# Design review: a minibinder against a DUF4177 domain-containing protein

The target is a DUF4177 domain-containing protein from Mycobacteriaceae.

Target sequence: MGTDQLQSLVPTPANTQVTKGPDTLAEGGVHVFFKVDGSPNDVMTAYKAALEGKGWTVTTMVTSGGDGGGGATYTGTNGAAYGVFDGGGYNTNTYLDVCTWPTKPATPNCARGNR

Starting binder: MESRQEREIRRLVEEFRRRVRKASSPDDVRFLLKAFEQRVFEEIGEAAPEDVRRFADISFASMKREMAEKALRLLQ

The predicted pose of the binder on its target:
């Protein structure tokens, strides 16, 4: 599965203000970043549904809520494709990192870099 | 004298210290760190002068240390 096919599996959140990427990762991976206008819990709940609408089977690894900070981390599979979806923030600012690979990588890191 | 970008980073540090005090779980703290890093990148961009980038790096290290300390207290 090439980069274009992986990108087609990545939904764009509603109310996205900034999109960065796609950036290439090791093992054929792709990283996309979204800045989203909305509370972290609302954005991530909606994003899980959007992922499922693209055919992802989503596993919730972390959820956290509260005014101090909040977000969620999901992993997912879509056929052979593997994804890590890590979003969080505060108030109505949500920062979402999306990393997808054509097969599950040895080290599925989805950390935001200085790009 | 501090540049405008350095002053904005310092303002962000102060804002996020207040938010870290209100955090109720270690995961909240991790998500705040994510947000802090993005806000600093928004302020300085890709082409920031070297001394601004160095100040940002110092601020990241300081915030990471404070957030780690808070996360440990929340686990007690």
């Amino acid at each position: 599965m090439g980069t274009d096919q992986l990108q087609s599996l990545v939904p764009t959140p509603a109310n996205t203000q900034v999109t960065k990427g796609p950036d290439t990762l090791a093992e054929g991976g792709v990283h996309v970043f979204f800045k989203v206008d909305g509370s972290p819990n609302d954005v991530m709940t909606a994003y899980k549904a959007a992922l499922e609408g693209k055919g992802w089977t989503v596993t919730t690894m972390v959820t956290s809520g509260g005014d101090g900070g909040g977000g969620a981390t999901y992993t997912g599979t879509n056929g052979a494709a593997y994804g890590v979806f890590d979003g969080g923030g505060y108030n109505t600012n949500t920062y979402l990192d999306v990393c997808t690979w054509p097969t599950k990588p040895a080290t599925p890191n989805c950390a935001r870099g200085n790009r | 004298m501090e540049s405008r970008q350095e002053r904005e980073i310092r303002r962000l540090v102060e804002e996020f210290r207040r938010r870290v005090r209100k955090a109720s779980s270690p995961d909240d703290v991790r998500f705040l760190l994510k947000a802090f890093e993005q806000r600093v990148f928004e302020e300085i961009g890709e082409a920031a002068p070297e001394d601004v980038r160095r100040f940002a790096d110092i601020s990241f290290a300081s915030m990471k240390r404070e957030m780690a300390e808070k996360a440990l207290r929340l686990l007690q």

Every structure and outcome here is a computed prediction, and none is a laboratory measurement.

## Step 1: F16->L

The way I read the prediction, F16->L is a loss for binding. In the starting design, F16 on the binder's first helix rests against target Y90, while leucine keeps no lasting contact with the target. The smaller side chain probably cannot replace the contact between two aromatic rings. The starting design remains the parent, the best design so far and the base for the next edit.

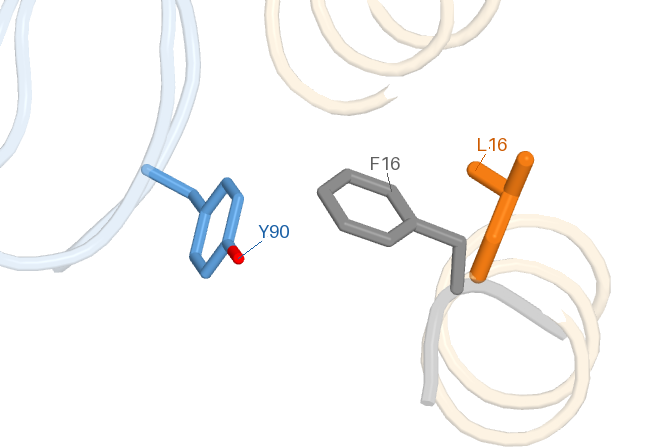
F16->L beside target Y90, with the old side chain in gray, the new one in orange and the target in blue. Dashes in these pictures mark polar contacts in a single prediction; the discussion ignores those that don't recur across predictions.

## Step 2: A35->L

Introducing A35->L sharply decreases predicted affinity. A35, on the binder's second helix, sits against target Y90 and Y95, and with leucine there the binder cannot be placed reliably. The likely cause is crowding, with room beside the tyrosines for a methyl group but not a branched chain. The edit is dropped.

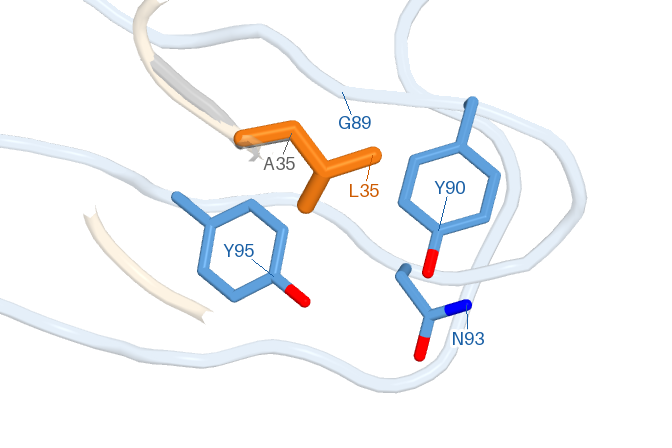
A35->L laid onto the parent's pose, with target G89, Y90, N93 and Y95.

## Step 3: R30->K/F31->P

For modelled binding, R30->K/F31->P is very harmful. In the parent, R30 hydrogen-bonds to target T73 and forms a salt bridge with target D86. Binder F31 lies across target V62, S64, G70, G71, A72, G87 and G88, a strand surface whose glycines leave room for a flat ring.

The variant has no dependable binding pose. Proline removes the ring and may distort the second helix, while lysine offers fewer hydrogen bonds than arginine, but this step cannot separate the two effects. Neither edit is kept.

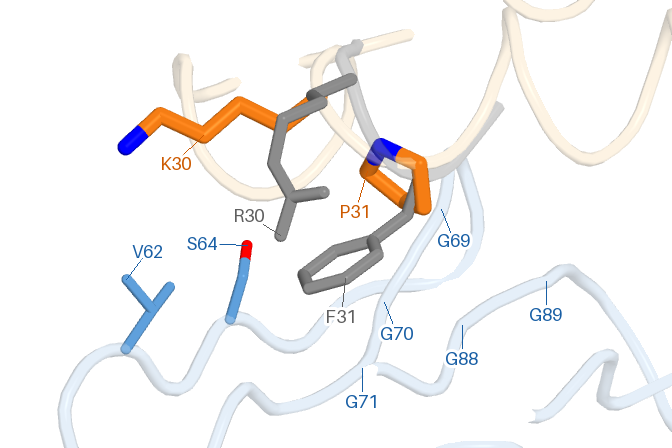
R30->K/F31->P laid onto the parent's pose, with target V62, S64, G69 to G71, G88 and G89.

## Step 4: Q38->N

Predicted binding improves with Q38->N. Asparagine keeps glutamine's contacts with target F33 and Y95 and adds a hydrogen bond to target R115. One helical turn away, binder A35 gains contact with target G89. The shorter amide may let the second helix settle more snugly on the sheet. This design becomes the parent.

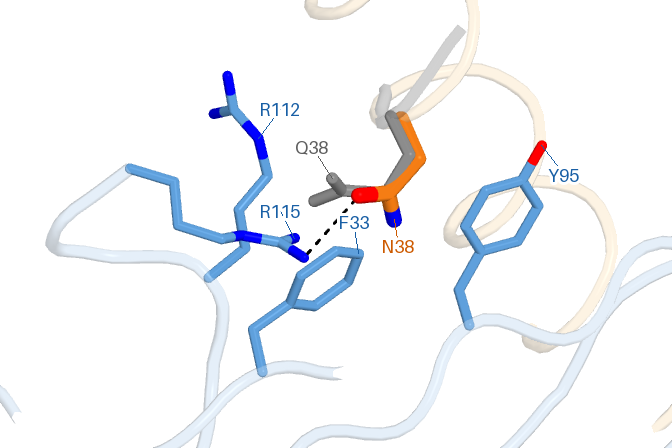
Q38->N with target F33, Y95, R112 and R115.

## Step 5: R30->N

As I read the model, R30->N is a large loss for binding. The parent's arginine engages target T73 and D86, whereas the asparagine variant finds no convincing position on the target. Asparagine is polar, but probably too short to reach these partners. The parent keeps R30.

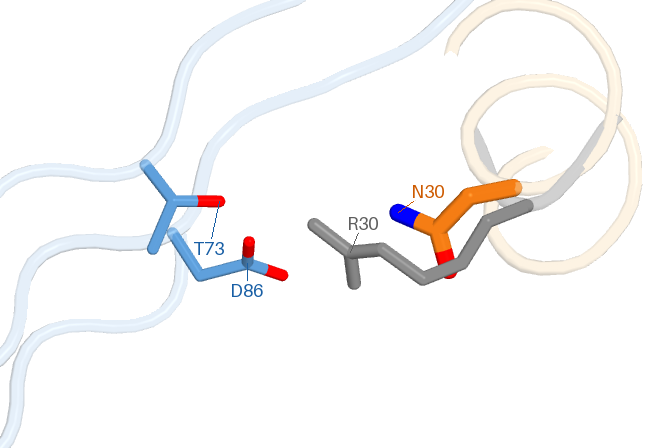
R30->N laid onto the parent's pose, with target T73 and D86.

## Step 6: F31->L

Putting F31->L into the binder greatly lowers its computed affinity. Of the broad patch that phenylalanine covers, leucine touches only target G70 and G71, and binder S25 loses its hydrogen bond to target S64. Hydrophobicity alone seems insufficient here, since a branched side chain cannot lie along exposed backbone as a ring can. The edit is discarded.

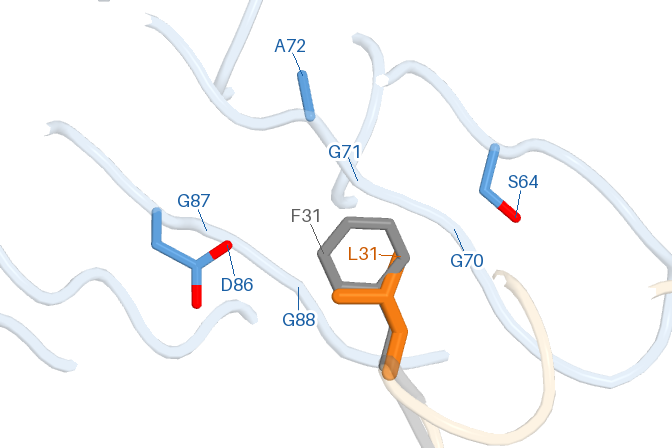
F31->L with target S64, G70 to A72 and D86 to G88.

## Step 7: R39->M/F60->L

R39->M/F60->L is predicted to benefit binding. Binder R39 hydrogen-bonds to target Y90, while methionine lies against both Y90 and Y95. Position 60, on the third helix, has no stable target contact before or after. Elsewhere, binder E15 and R19 gain hydrogen bonds to target Y90, and E15 also leans on it. Binder S25 loses its bond to target S64, and binder A35 its contacts with both tyrosines.

A flexible nonpolar chain plausibly suits these aromatic rings, though an indirect effect of F60->L cannot be excluded. Both edits pass into the new parent.

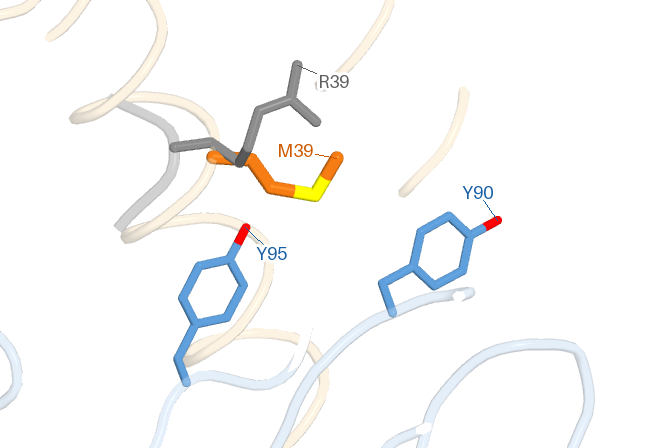
R39->M with target Y90 and Y95.

## Step 8: R19->A

Modelled binding improves with R19->A. The arginine touches target D67 and Y90, forming a salt bridge with the first and a hydrogen bond with the second. Alanine keeps only a nonpolar contact with Y90.

Binder M39 leaves target Y90, but binder D28 gains a hydrogen bond to the backbone of target G65, and binder L32 and K34 now meet target Y90 and G88, respectively. Removing a long side chain may allow a closer fit that outweighs the lost polar bonds. The edit is carried forward.

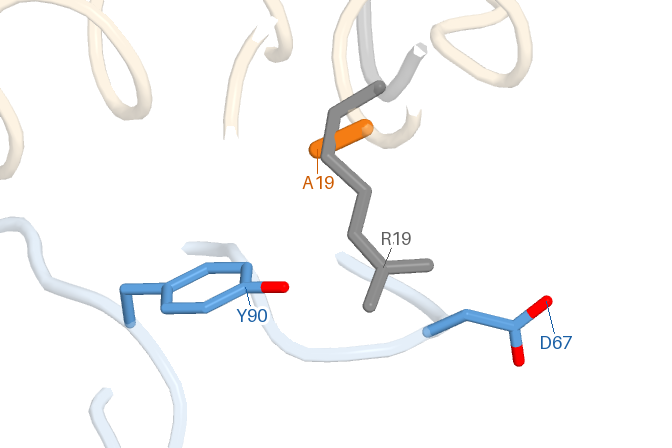
R19->A with target D67 and Y90.

## Step 9: E15->S/L32->N

I see E15->S/L32->N as a predicted loss for binding. In the parent, both residues press against target Y90, and E15 hydrogen-bonds to it. Serine only grazes that tyrosine, and asparagine only brushes it and target G69. Binder D28 also loses its bond to target G65. Weaker coverage of the tyrosine is a reasonable explanation, and either edit could be responsible. The parent stands.

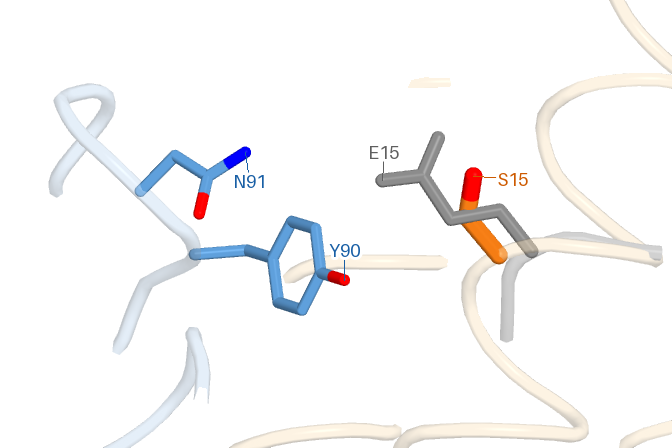
E15->S with target Y90 and N91.

## Step 10: R73->E

Introducing R73->E leaves predicted affinity essentially unchanged. Neither residue makes a persistent target contact from this position on the third helix, which probably explains why the charge reversal is tolerated. The parent retains R73.

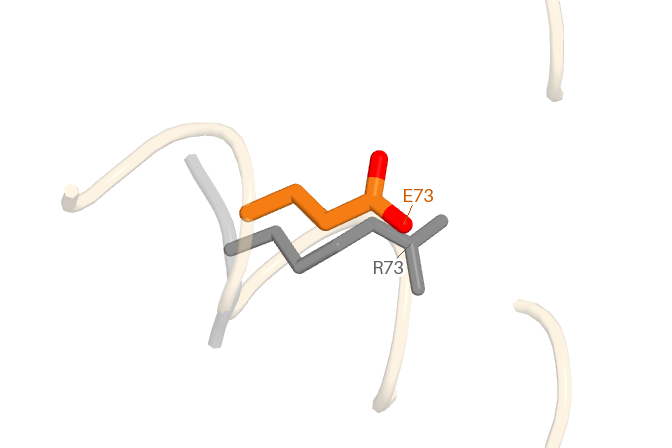
R73->E, with no target residue near enough to draw.

## Step 11: K34->R

For computed binding, K34->R is severely harmful. Binder K34 forms salt bridges with target D86 and D97, hydrogen-bonds to the D86 backbone, and lies against target G87, G88 and Y95. Arginine preserves the polar bonds but trades that packing for contact with D86. Binder D28 also loses backbone hydrogen bonds with target S64 and G65, and binder F31 loses target V62.

Charge alone appears insufficient, and the bulkier guanidinium group may push the helix out of position. Lysine stays.

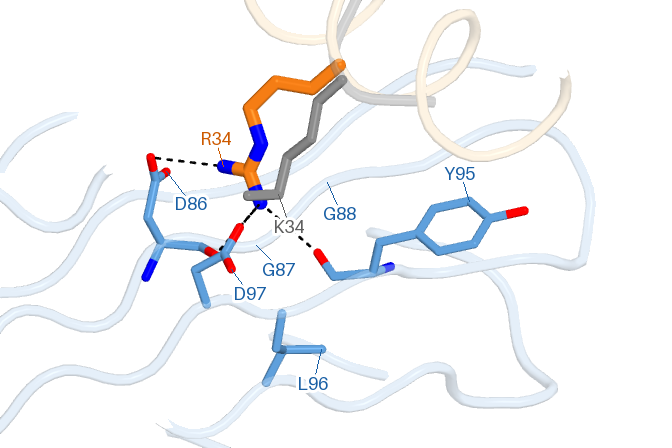
K34->R with target D86 to G88 and Y95 to D97.

## Step 12: A19->S

Predicted binding holds with A19->S. Alanine's nonpolar contact with target Y90 gives way to a hydrogen bond, apparently an even trade. Together with step 8, this suggests that small size matters more than polarity here. The parent keeps alanine.

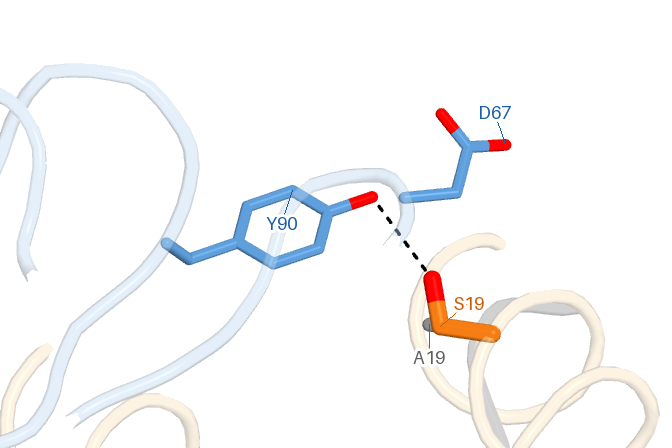
A19->S with target D67 and Y90.

## Step 13: E42->D/A47->G

By my reading of the prediction, E42->D/A47->G is a non-event for binding. Aspartate retains glutamate's contact and salt bridge with target K35 and its hydrogen bond to target Y95, though it no longer packs against that tyrosine. Binder position 47, in a loop, has no regular target contact either way.

Binder M39 regains target Y90, while binder D28 loses its backbone bonds with target S64 and G65. The shorter acid seems able to do the main job at position 42. Neither edit is adopted.

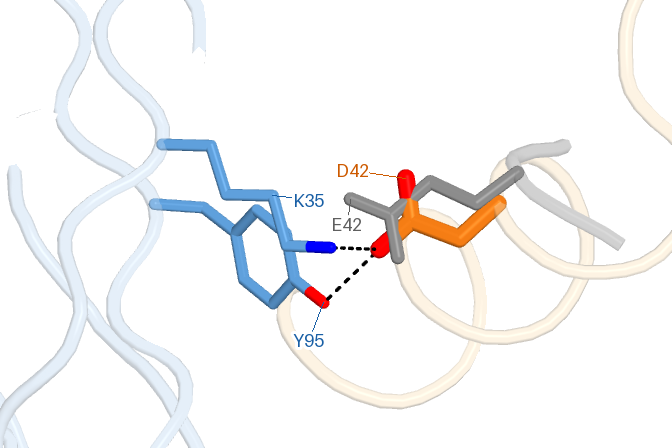
E42->D with target K35 and Y95.

## Step 14: F31->L/L32->M

Introducing F31->L/L32->M decreases expected affinity. Leucine again covers little of phenylalanine's patch, this time target G71 and G88, and methionine does not keep L32's contact with target Y90. Binder D28 loses its backbone bonds with target S64 and G65, and binder K34 loses target G88.

The result fits a preference for the ring at position 31. The drop is milder than in step 6, but the parent differs, so methionine cannot be credited with softening it. Both edits are dropped.

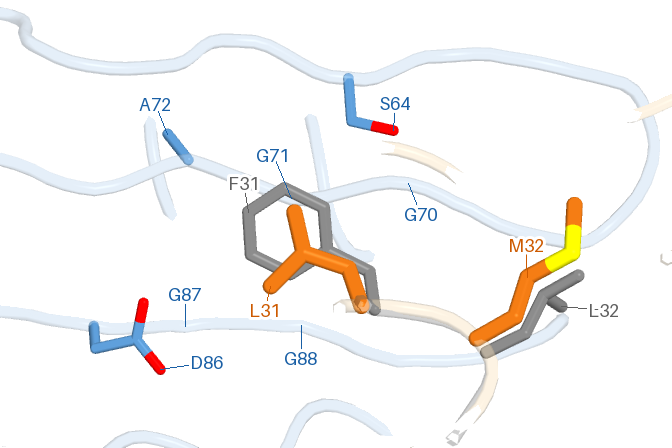
F31->L/L32->M with target S64, G70 to A72 and D86 to G88.

## Step 15: R30->Y

For modelled binding, R30->Y is of little consequence. Tyrosine gives up arginine's hydrogen bond to target T73 and salt bridge with target D86, but it touches D86 and hydrogen-bonds to it. Binder D28 loses its bond to target G65. Set beside the asparagine in step 5, this suggests that reaching the aspartate matters more than carrying a positive charge. R30 remains in the parent.

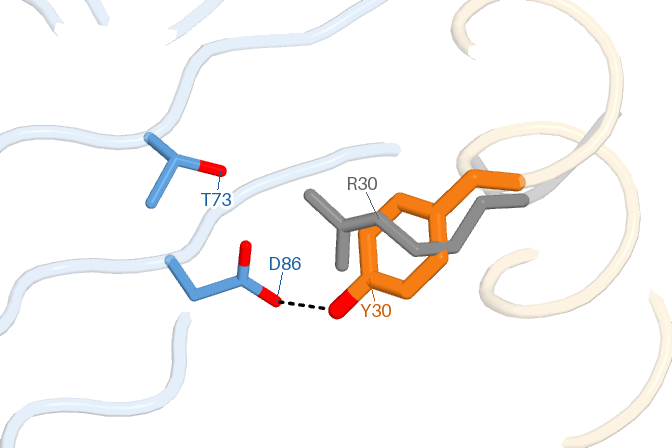
R30->Y with target T73 and D86.

## Step 16: E42->D/I58->R

Computed binding stays about level with E42->D/I58->R. Aspartate again keeps the salt bridge to target K35 and the hydrogen bond to target Y95, without glutamate's packing on the tyrosine. Binder position 58, on the third helix, has no lasting target contact with either residue. Binder D28 loses its bond to target G65, seemingly at little cost. The parent is unchanged.

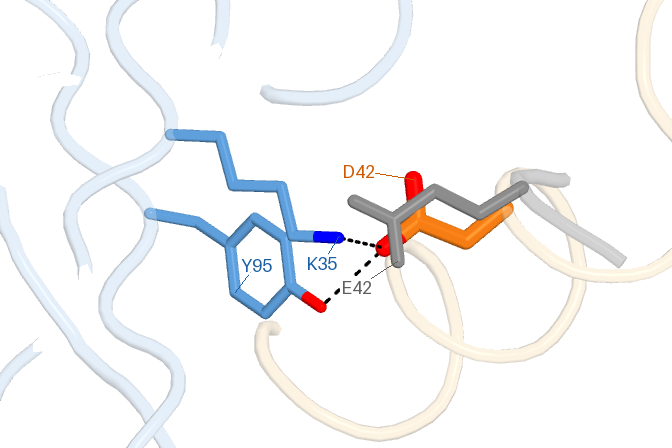
E42->D beside target K35 and Y95.

## Step 17: F16->K

The way I see the prediction, F16->K is a loss for binding. Lysine still lies against target Y90, as phenylalanine does, and binder M39 gains contact there, so the contacts do not explain the result. Since leucine also fares worse, the ring itself may matter, either against the tyrosine or within the binder's fold. The edit is not kept.

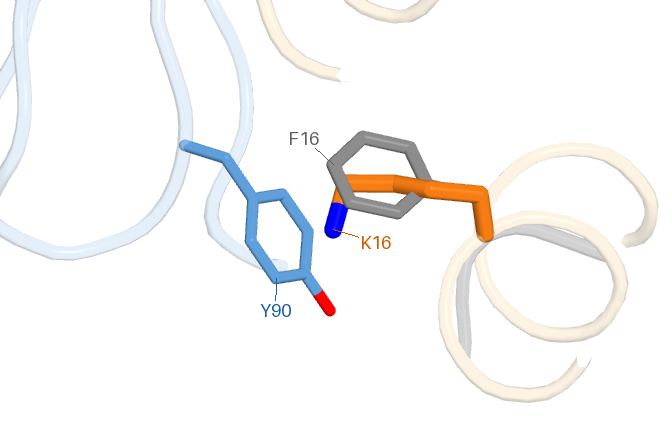
F16->K with target Y90.

## The resulting design: R19->A/Q38->N/R39->M/F60->L

The best design is the parent established in step 8. It is predicted to bind far better than the starting design, and its interface is modelled with confidence.

Final binder: MESRQEREIRRLVEEFRRAVRKASSPDDVRFLLKAFENMVFEEIGEAAPEDVRRFADISLASMKREMAEKALRLLQ

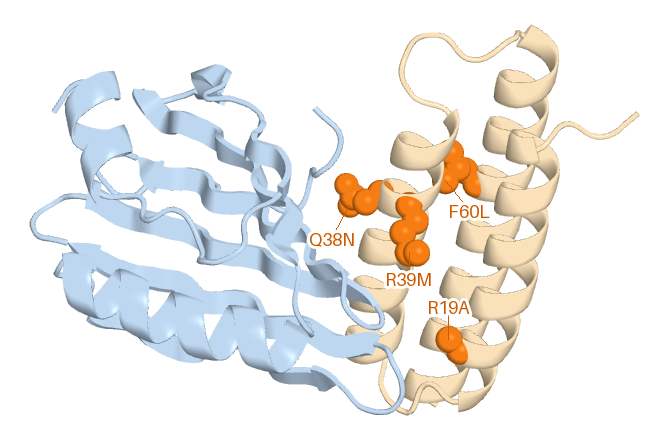
The final complex, with the target in pale blue, the binder in pale orange and the side chains that differ from the start as orange spheres.

## What this target wants

The predictions favor a helix lying close against the target's glycine-rich strands. Binder F31 supplies a flat ring for that surface, K34 pairs with target D86 and D97 while fitting against the sheet, and A35 stays small beside target Y90 and Y95. Position 30 appears to need a long hydrogen-bond donor that reaches target D86, either arginine or tyrosine. Toward the ends of this helix, D28 bonds to target S64, and either acid at position 42 pairs with target K35.

Beside target F33 and Y95, binder position 38 does better with asparagine than glutamine, although its bond to target R115 is absent from the final model. Binder M39 rests on target Y95, but its support comes only from a paired edit. Around target Y90, the predictions favor binder F16, a small residue at position 19, and keeping E15 and L32, which are tested only in combined edits. Binder positions 47, 58, 60 and 73 lie outside the interface and tolerate the edits tried.

The predictions argue most strongly against removing the ring at binder position 31, adding bulk at 35, shortening 30 to asparagine, or using arginine at 34. On this surface, even a conservative-looking edit can be costly when it changes a side chain's shape.